# Side-chain preferences of an antibody Fv against a Campylobacter YlxR domain-containing protein

An aspartate ends the target chain, a YlxR domain-containing protein from Campylobacter, placing a negative charge at the edge of a lysine-rich site with a small hydrophobic patch. All structures and outcomes described here are computed, not measured.

Target sequence: MQIRSCVVCKNKFEQKKLLRFRIKNYKINKEDLTGRSFYICSDCIKKEEKILKKAVSRFVRISSLDELKGD

Starting Fv: VH: EVQLVQSGAEVKKPGASVKVSCKASGYNFTHYEFHWVRQAPGQGLEWIGGIILYSDEIFYRRKFQGRVTMTADTSTSTVYMELSSLRSEDTAVYYCARNKRIDTKYFAYWGQGTLVTVSS VL: DVQVTQSPSSLSASVGDRVTITCRSSQSLLDSNGKNLLSWYLHKPGKAPQLLIYEASKRASGVPDRFSGSGSGTDFTLTISSLQPEDFATYYCQQSLSNPYTFGQGTKVEIK

Structure prediction before any mutation:
Amino acid sequence: MQIRSCVVCKNKFEQKKLLRFRIKNYKINKEDLTGRSFYICSDCIKKEEKILKKAVSRFVRISSLDELKGD
Amino acid sequence: EVQLVQSGAEVKKPGASVKVSCKASGYNFTHYEFHWVRQAPGQGLEWIGGIILYSDEIFYRRKFQGRVTMTADTSTSTVYMELSSLRSEDTAVYYCARNKRIDTKYFAYWGQGTLVTVSS
Amino acid sequence: DVQVTQSPSSLSASVGDRVTITCRSSQSLLDSNGKNLLSWYLHKPGKAPQLLIYEASKRASGVPDRFSGSGSGTDFTLTISSLQPEDFATYYCQQSLSNPYTFGQGTKVEIK
Repeated sequence: MQIRSCVVCKNKFEQKKLLRFRIKNYKINKEDLTGRSFYICSDCIKKEEKILKKAVSRFVRISSLDELKGD
Repeated sequence: EVQLVQSGAEVKKPGASVKVSCKASGYNFTHYEFHWVRQAPGQGLEWIGGIILYSDEIFYRRKFQGRVTMTADTSTSTVYMELSSLRSEDTAVYYCARNKRIDTKYFAYWGQGTLVTVSS
Repeated sequence: DVQVTQSPSSLSASVGDRVTITCRSSQSLLDSNGKNLLSWYLHKPGKAPQLLIYEASKRASGVPDRFSGSGSGTDFTLTISSLQPEDFATYYCQQSLSNPYTFGQGTKVEIK
């Protein structure tokens, strides 16, 4: 069982209960399953755009929340 | 684009069980919700239940509670719906569906449907 | 349970006609974020349902602009501004505010 921190609230969770986002060139990697990851819990993914953008900014550069939440 | 490919048609006798699979293409399988909807001959769409993969929440419409089980296999990007104690009124086309955007509640992607026929 | 009821149950129209279908909910579909959790789907025999409208008024990707949705709270409308031959189908509204995520009974649109 792997434990990871949510980048928004900093609380620890089982990795399988977290949304996993992979990093490629300061973008969210949607091409394959490689690269370093950051994690957001199910409660924090519901927070407003300003909070989510700030929390992920040290990992990725996104212009809209659709880059984070969209497929 | 995302595709949901379902298992083939099934013919079952009353009292049996059926397990329908729905394989999702793309990545981030666990970011989404999968739902099952059926249509019996001459009838409208009926929501059966759903599974939210990232929170491990599973919920069923009350009339199916106790007869339906929804599961997922992340290694194969596949969700399953099993319906037991089949009756003739369970004859229907069964669809799986998925949301498009994390934490949204609309079914943007649909499988091709699986006909389940229950007859003696 | 939240009930959604469509009107009419069926209609016939000619190509080019404006078609309006209504959906009424037994309680408000407005969520805590101010979004109306009401969707519209198109369903043709032998094919999977297709999402047309989400959050009451937003068109899904690839859906022609002749389809529009409106309404808030309990009363919602799907409008087809100029009916095309490919638009004959059954249309369903669905609420997704609360479990169970109920569909309306459907509206069959027939082209003359």

Binder residues carry the prefix H: (heavy chain) or L: (light chain), and unprefixed residues belong to the target. Numbering is sequential along each chain, not by an antibody scheme. Each mutant is compared with the parent sequence, meaning the best design so far.

In the starting model, H:His31 and H:Ile102 cover the hydrophobic Leu19 and Phe21, while H:Arg98 forms a salt bridge with the terminal Asp71.

## H:R98Y + H:D103E

The CDR-H3 pair H:R98Y + H:D103E is disfavored by the calculation. In the parent sequence, H:Arg98 pairs with Asp71 and H:Asp103 lies against Lys46. Tyrosine cannot supply the positive charge, a plausible cost, but the mutant cannot be placed reliably, so its contacts are unknown.

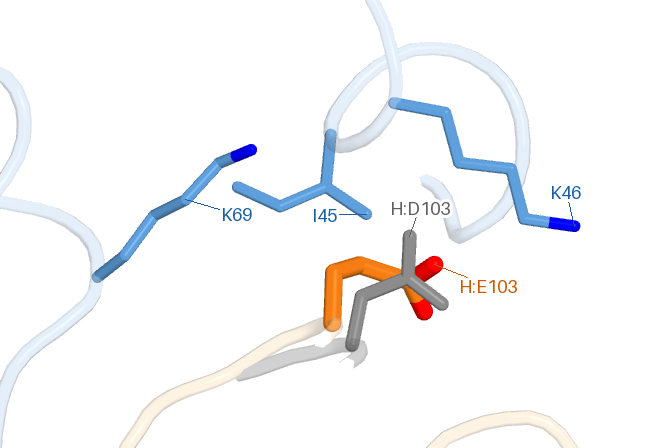
H:D103E beside Ile45, Lys46 and Lys69, with the old side chain gray, the new one orange and target residues blue. Dashes in these pictures mark polar contacts in a single prediction; only those that persist from model to model count as bonds in the text.

## H:Y32F + H:S55K

H:Y32F + H:S55K is expected to enhance affinity and is carried forward. Without its hydroxyl, CDR-H1 residue H:32 still only grazes the target's tail. In CDR-H2, H:Lys55 reaches Ser42, whereas serine had no stable partner, and neighboring H:Asp56 gains a salt bridge with Lys16. These gains may offset placing H:Lys55 near the similarly charged Lys46.

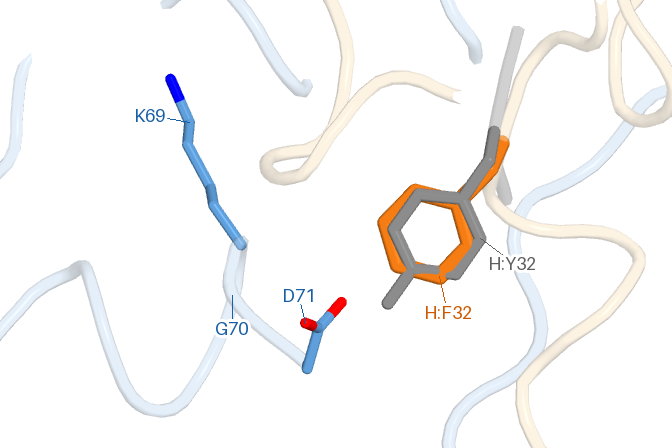
H:Y32F beside Lys69, Gly70 and Asp71.

## H:Y27T + H:R101F

H:Y27T + H:R101F outperforms the parent sequence in silico and replaces it. In CDR-H1, tyrosine rested on Asn29, Lys30 and Leu33; the smaller threonine hydrogen-bonds to the Lys30 backbone and touches Asp32 and Leu33. In CDR-H3, phenylalanine trades arginine's salt bridge with Asp66 for packing across Asp66, Lys69 and Gly70. Either new fit could outweigh the accompanying loss of the H:Asp56–Lys16 and H:Tyr109–Asp71 bonds.

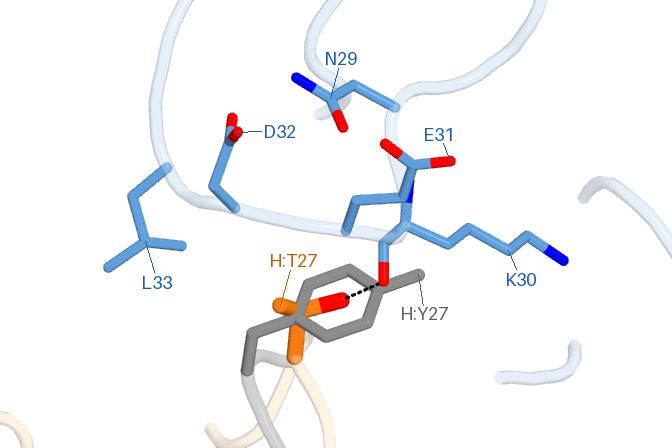
H:Y27T along the target loop from Asn29 to Leu33.

## H:F101R + H:D103T

H:F101R + H:D103T is predicted to weaken binding greatly. Arginine recovers the Asp66 salt bridge but gives up the ring's packing and brings positive charge close to Lys69. H:Thr103 still touches Lys46, without aspartate's complementary charge. Both substitutions may suit these lysines poorly.

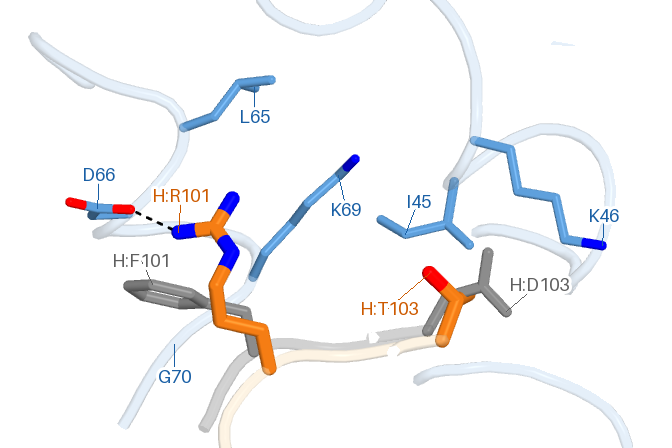
H:F101R + H:D103T near Lys46, Asp66, Lys69 and Gly70.

## H:F32Y + L:L97V

The calculation disfavors H:F32Y + L:L97V. The restored tyrosine hydrogen-bonds to Asp71 but loses phenylalanine's packing on Gly70, and H:Thr27 leaves Leu33. Neither residue at L:97, in CDR-L3, makes lasting target contact. The lost packing may outweigh the new bonds, though an indirect light-chain effect remains possible.

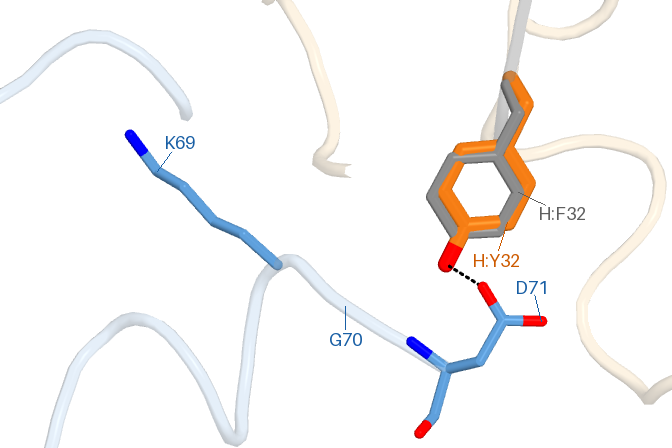
H:F32Y next to Lys69, Gly70 and Asp71.

## H:N28R + H:D103Y

H:N28R + H:D103Y underperforms in silico. Where asparagine in CDR-H1 only brushed the target, arginine reaches Phe21 and hydrogen-bonds to the Leu68 and Gly70 backbones, but approaches the positive Lys30. H:Tyr103 hydrogen-bonds to Lys46, yet is uncharged. Poorer electrostatics, with packing lost at Leu33 and Ser42, may outweigh the additions.

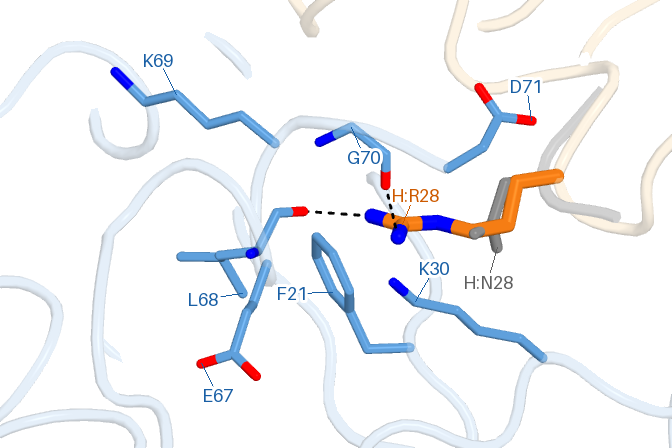
H:N28R among Phe21, Lys30, Leu68 and Gly70.

## H:F32K + H:I102M

H:F32K + H:I102M is expected to reduce affinity sharply. H:Phe32 lay against Gly70 and Asp71, and H:Ile102, in CDR-H3, sat among Leu19, Phe21, Ile45 and Lys69. Both replacements are flexible, and one is charged, which might disturb that packing. No dependable model of the complex is available to confirm this.

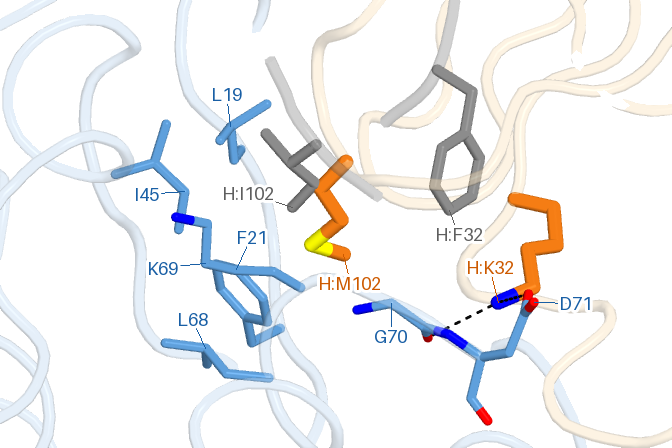
H:F32K + H:I102M with Leu19, Phe21, Ile45, Gly70 and Asp71.

## H:I102N + H:Y109Q

H:I102N + H:Y109Q, both in CDR-H3, is strongly disfavored by the calculation. Asparagine hydrogen-bonds to Ser42 and still touches Ile45, but abandons Leu19, Phe21 and the backbone hydrogen bond with Lys69. H:Gln109 loses only a glancing contact with Asp71. A polar group in the hydrophobic patch seems the likelier problem.

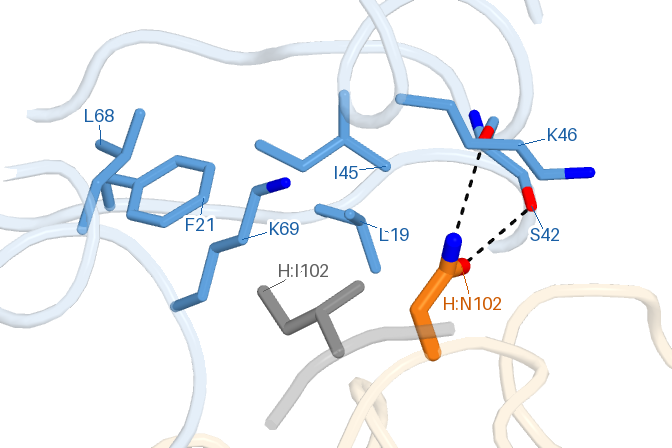
H:I102N amid Leu19, Phe21, Ser42, Ile45 and Lys69.

## H:Y54W + H:D103E

Weaker binding is predicted for H:Y54W + H:D103E. In CDR-H2, tryptophan keeps tyrosine's contacts with Leu19 and Ser42 and adds Lys17 and Leu18, while glutamate touches Ile45 as well as Lys46. However, H:Thr27 loses its Lys30 hydrogen bond and its packing on Asp32 and Leu33, suggesting that the larger side chains shift the binder.

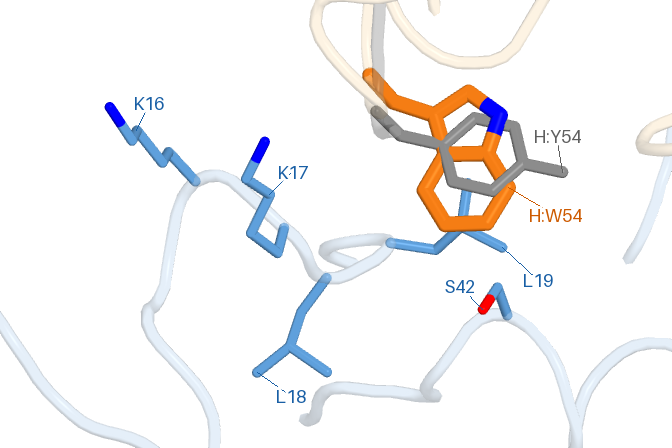
H:Y54W beside Lys17, Leu18, Leu19 and Ser42.

## H:R98N + H:D103T

H:R98N + H:D103T underperforms by a wide margin in silico. Neutral side chains replace both the arginine paired with Asp71 and the aspartate beside Lys46. Lost charge complementarity is a reasonable inference, although the mutant's position on the target is too uncertain to interpret.

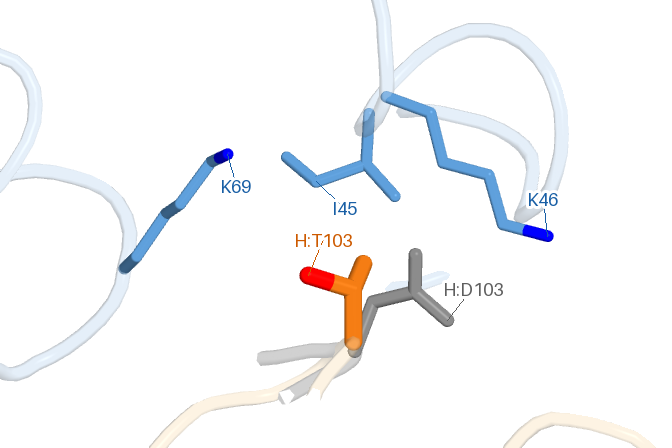
H:D103T near Ile45, Lys46 and Lys69.

## H:N28T + H:I102V

H:N28T + H:I102V is predicted to strengthen binding, and both substitutions join the parent sequence. Threonine turns asparagine's marginal contact into a hydrogen bond with Asp71. Valine, β-branched like isoleucine but smaller, releases Phe21 while keeping Leu19, Ile45 and the Lys69 backbone bond. H:Asp56 also regains its Lys16 salt bridge, so the benefit may be spread across the loops.

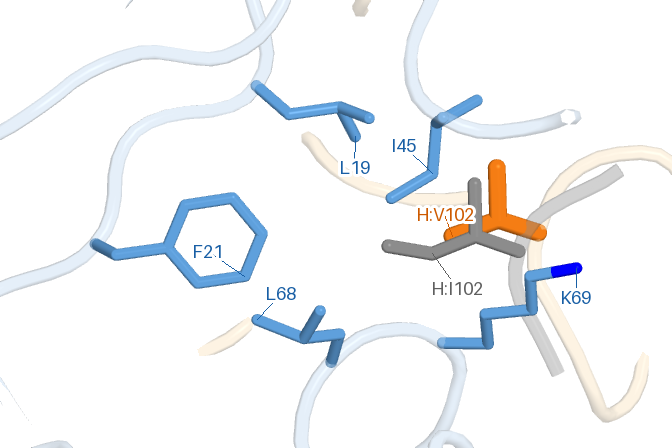
H:I102V among Leu19, Phe21, Ile45 and Lys69.

## H:F101K + H:V102F

A large drop in affinity is expected from H:F101K + H:V102F. Lysine forms a salt bridge with Asp66 but loses the ring's packing. H:Phe102 keeps valine's contacts and extends to Ser42 and Lys46, which H:Lys55 and H:Asp103 respectively cease to touch. The added bulk may crowd out these neighbors.

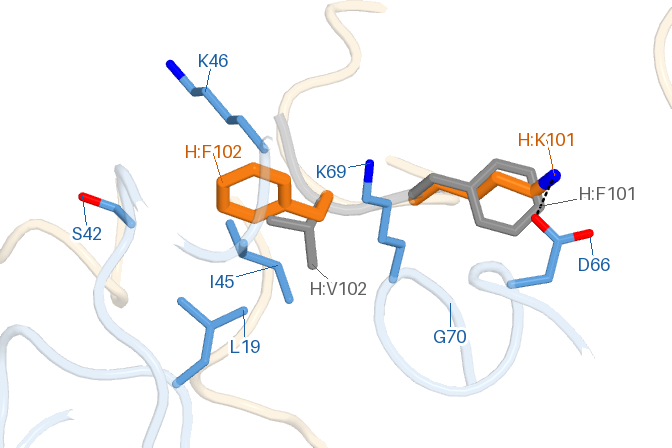
H:F101K + H:V102F with Leu19, Ser42, Lys46, Asp66 and Lys69.

## H:T28Y + H:F101Q

H:T28Y + H:F101Q is disfavored by the calculation. Tyrosine exchanges the Asp71 hydrogen bond for packing on Arg20, Phe21, Ile28 and Leu33 and bonds to the Arg22 and Asn29 backbones, while H:Thr27 loses its Lys30 bond. Glutamine hydrogen-bonds to Asp66 but no longer covers Gly70. A displaced CDR-H1 or the missing H:101 ring could be responsible.

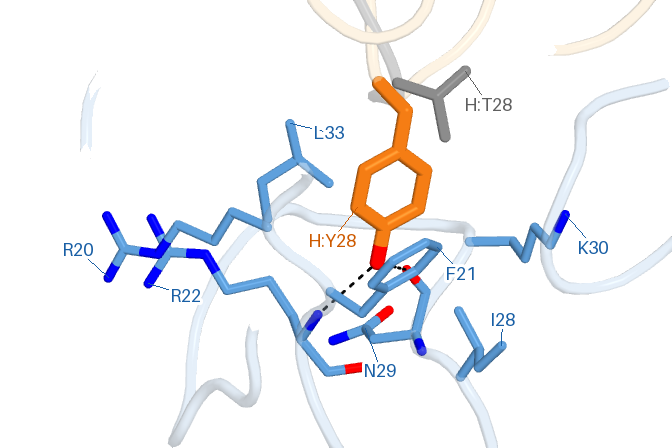
H:T28Y among Arg20, Phe21, Arg22, Ile28, Asn29 and Leu33.

## H:H31W + H:D56Q

H:H31W + H:D56Q is predicted to weaken binding substantially. Tryptophan in CDR-H1 retains histidine's packing on Leu19 and Phe21 and its bond to the Arg20 backbone, and adds Lys30, Leu68, Lys69 and Gly70. H:Gln56 stays against Lys16 and Lys17 without the salt bridge. That loss may contribute, but the contacts do not explain so large a decline.

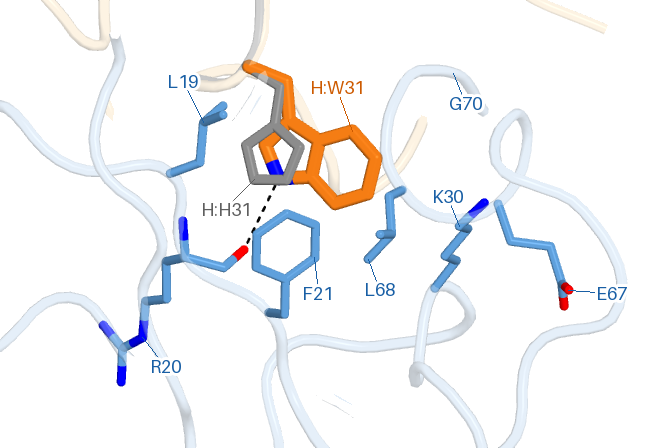
H:H31W beside Leu19, Arg20, Phe21, Lys30 and Leu68.

## H:L53I + H:D103N

In silico, H:L53I + H:D103N underperforms the parent sequence. Isoleucine in CDR-H2 loses leucine's faint contact with Lys16, and nearby H:Asp56 also parts from that lysine. H:Asn103 still touches Lys46 but cannot form the salt bridge that aspartate makes in this parent sequence. Losing these charge pairs plausibly explains the result.

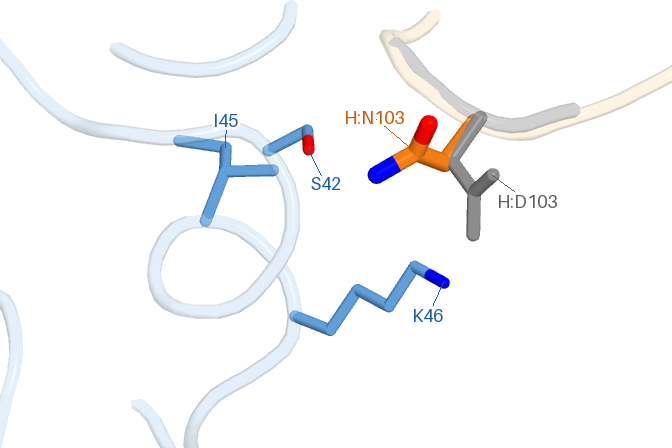
H:D103N near Ser42, Ile45 and Lys46.

## H:Y54R + H:R98L

The calculation heavily disfavors H:Y54R + H:R98L. H:Tyr54 lay on Leu19 and Ser42, with a backbone bond to Leu18; arginine would bring positive charge toward Lys16 and Lys17. H:Leu98 cannot form a salt bridge with Asp71. Both explanations are tentative, since no trustworthy binding geometry emerges.

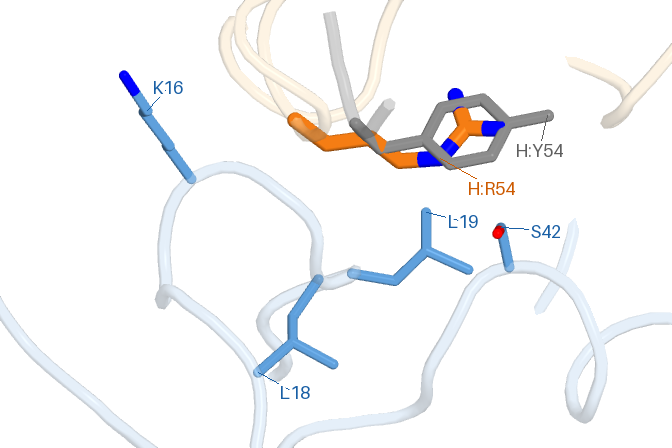
H:Y54R, laid onto the parent sequence's pose, with Lys16, Leu18, Leu19 and Ser42.

## The resulting design and the target's preferences

The best design carries H:Y27T + H:N28T + H:Y32F + H:S55K + H:R101F + H:I102V. It far outperforms the starting Fv in silico, and its interface is predicted with confidence.

Final Fv: VH: EVQLVQSGAEVKKPGASVKVSCKASGTTFTHFEFHWVRQAPGQGLEWIGGIILYKDEIFYRRKFQGRVTMTADTSTSTVYMELSSLRSEDTAVYYCARNKFVDTKYFAYWGQGTLVTVSS VL: DVQVTQSPSSLSASVGDRVTITCRSSQSLLDSNGKNLLSWYLHKPGKAPQLLIYEASKRASGVPDRFSGSGSGTDFTLTISSLQPEDFATYYCQQSLSNPYTFGQGTKVEIK

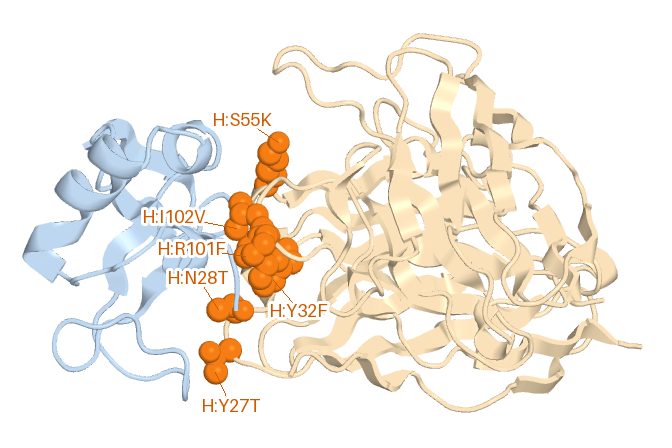
The final complex, with the target pale blue, the binder pale orange and side chains that differ from the start as orange spheres.

The heavy chain carries the modelled interface, and because substitutions come in pairs, each positional preference is an inference. At the center, the predictions favor a compact, β-branched hydrophobic residue at H:102 against Leu19 and Ile45, rather than methionine, asparagine or phenylalanine. They favor keeping H:His31 and H:Tyr54 beside it, with phenylalanines at H:32 and H:101 along the target's tail and small, hydrogen-bonding threonines at H:27 and H:28.

Around this core, they favor H:Arg98 opposite Asp71, aspartates at H:56 and H:103 opposite Lys16 and Lys46, and H:Lys55 reaching Ser42. The predictions argue against removing those salt bridges, placing a polar or charged side chain at H:101, or enlarging H:28, H:31 or H:54, even when the larger residue touches more of the target.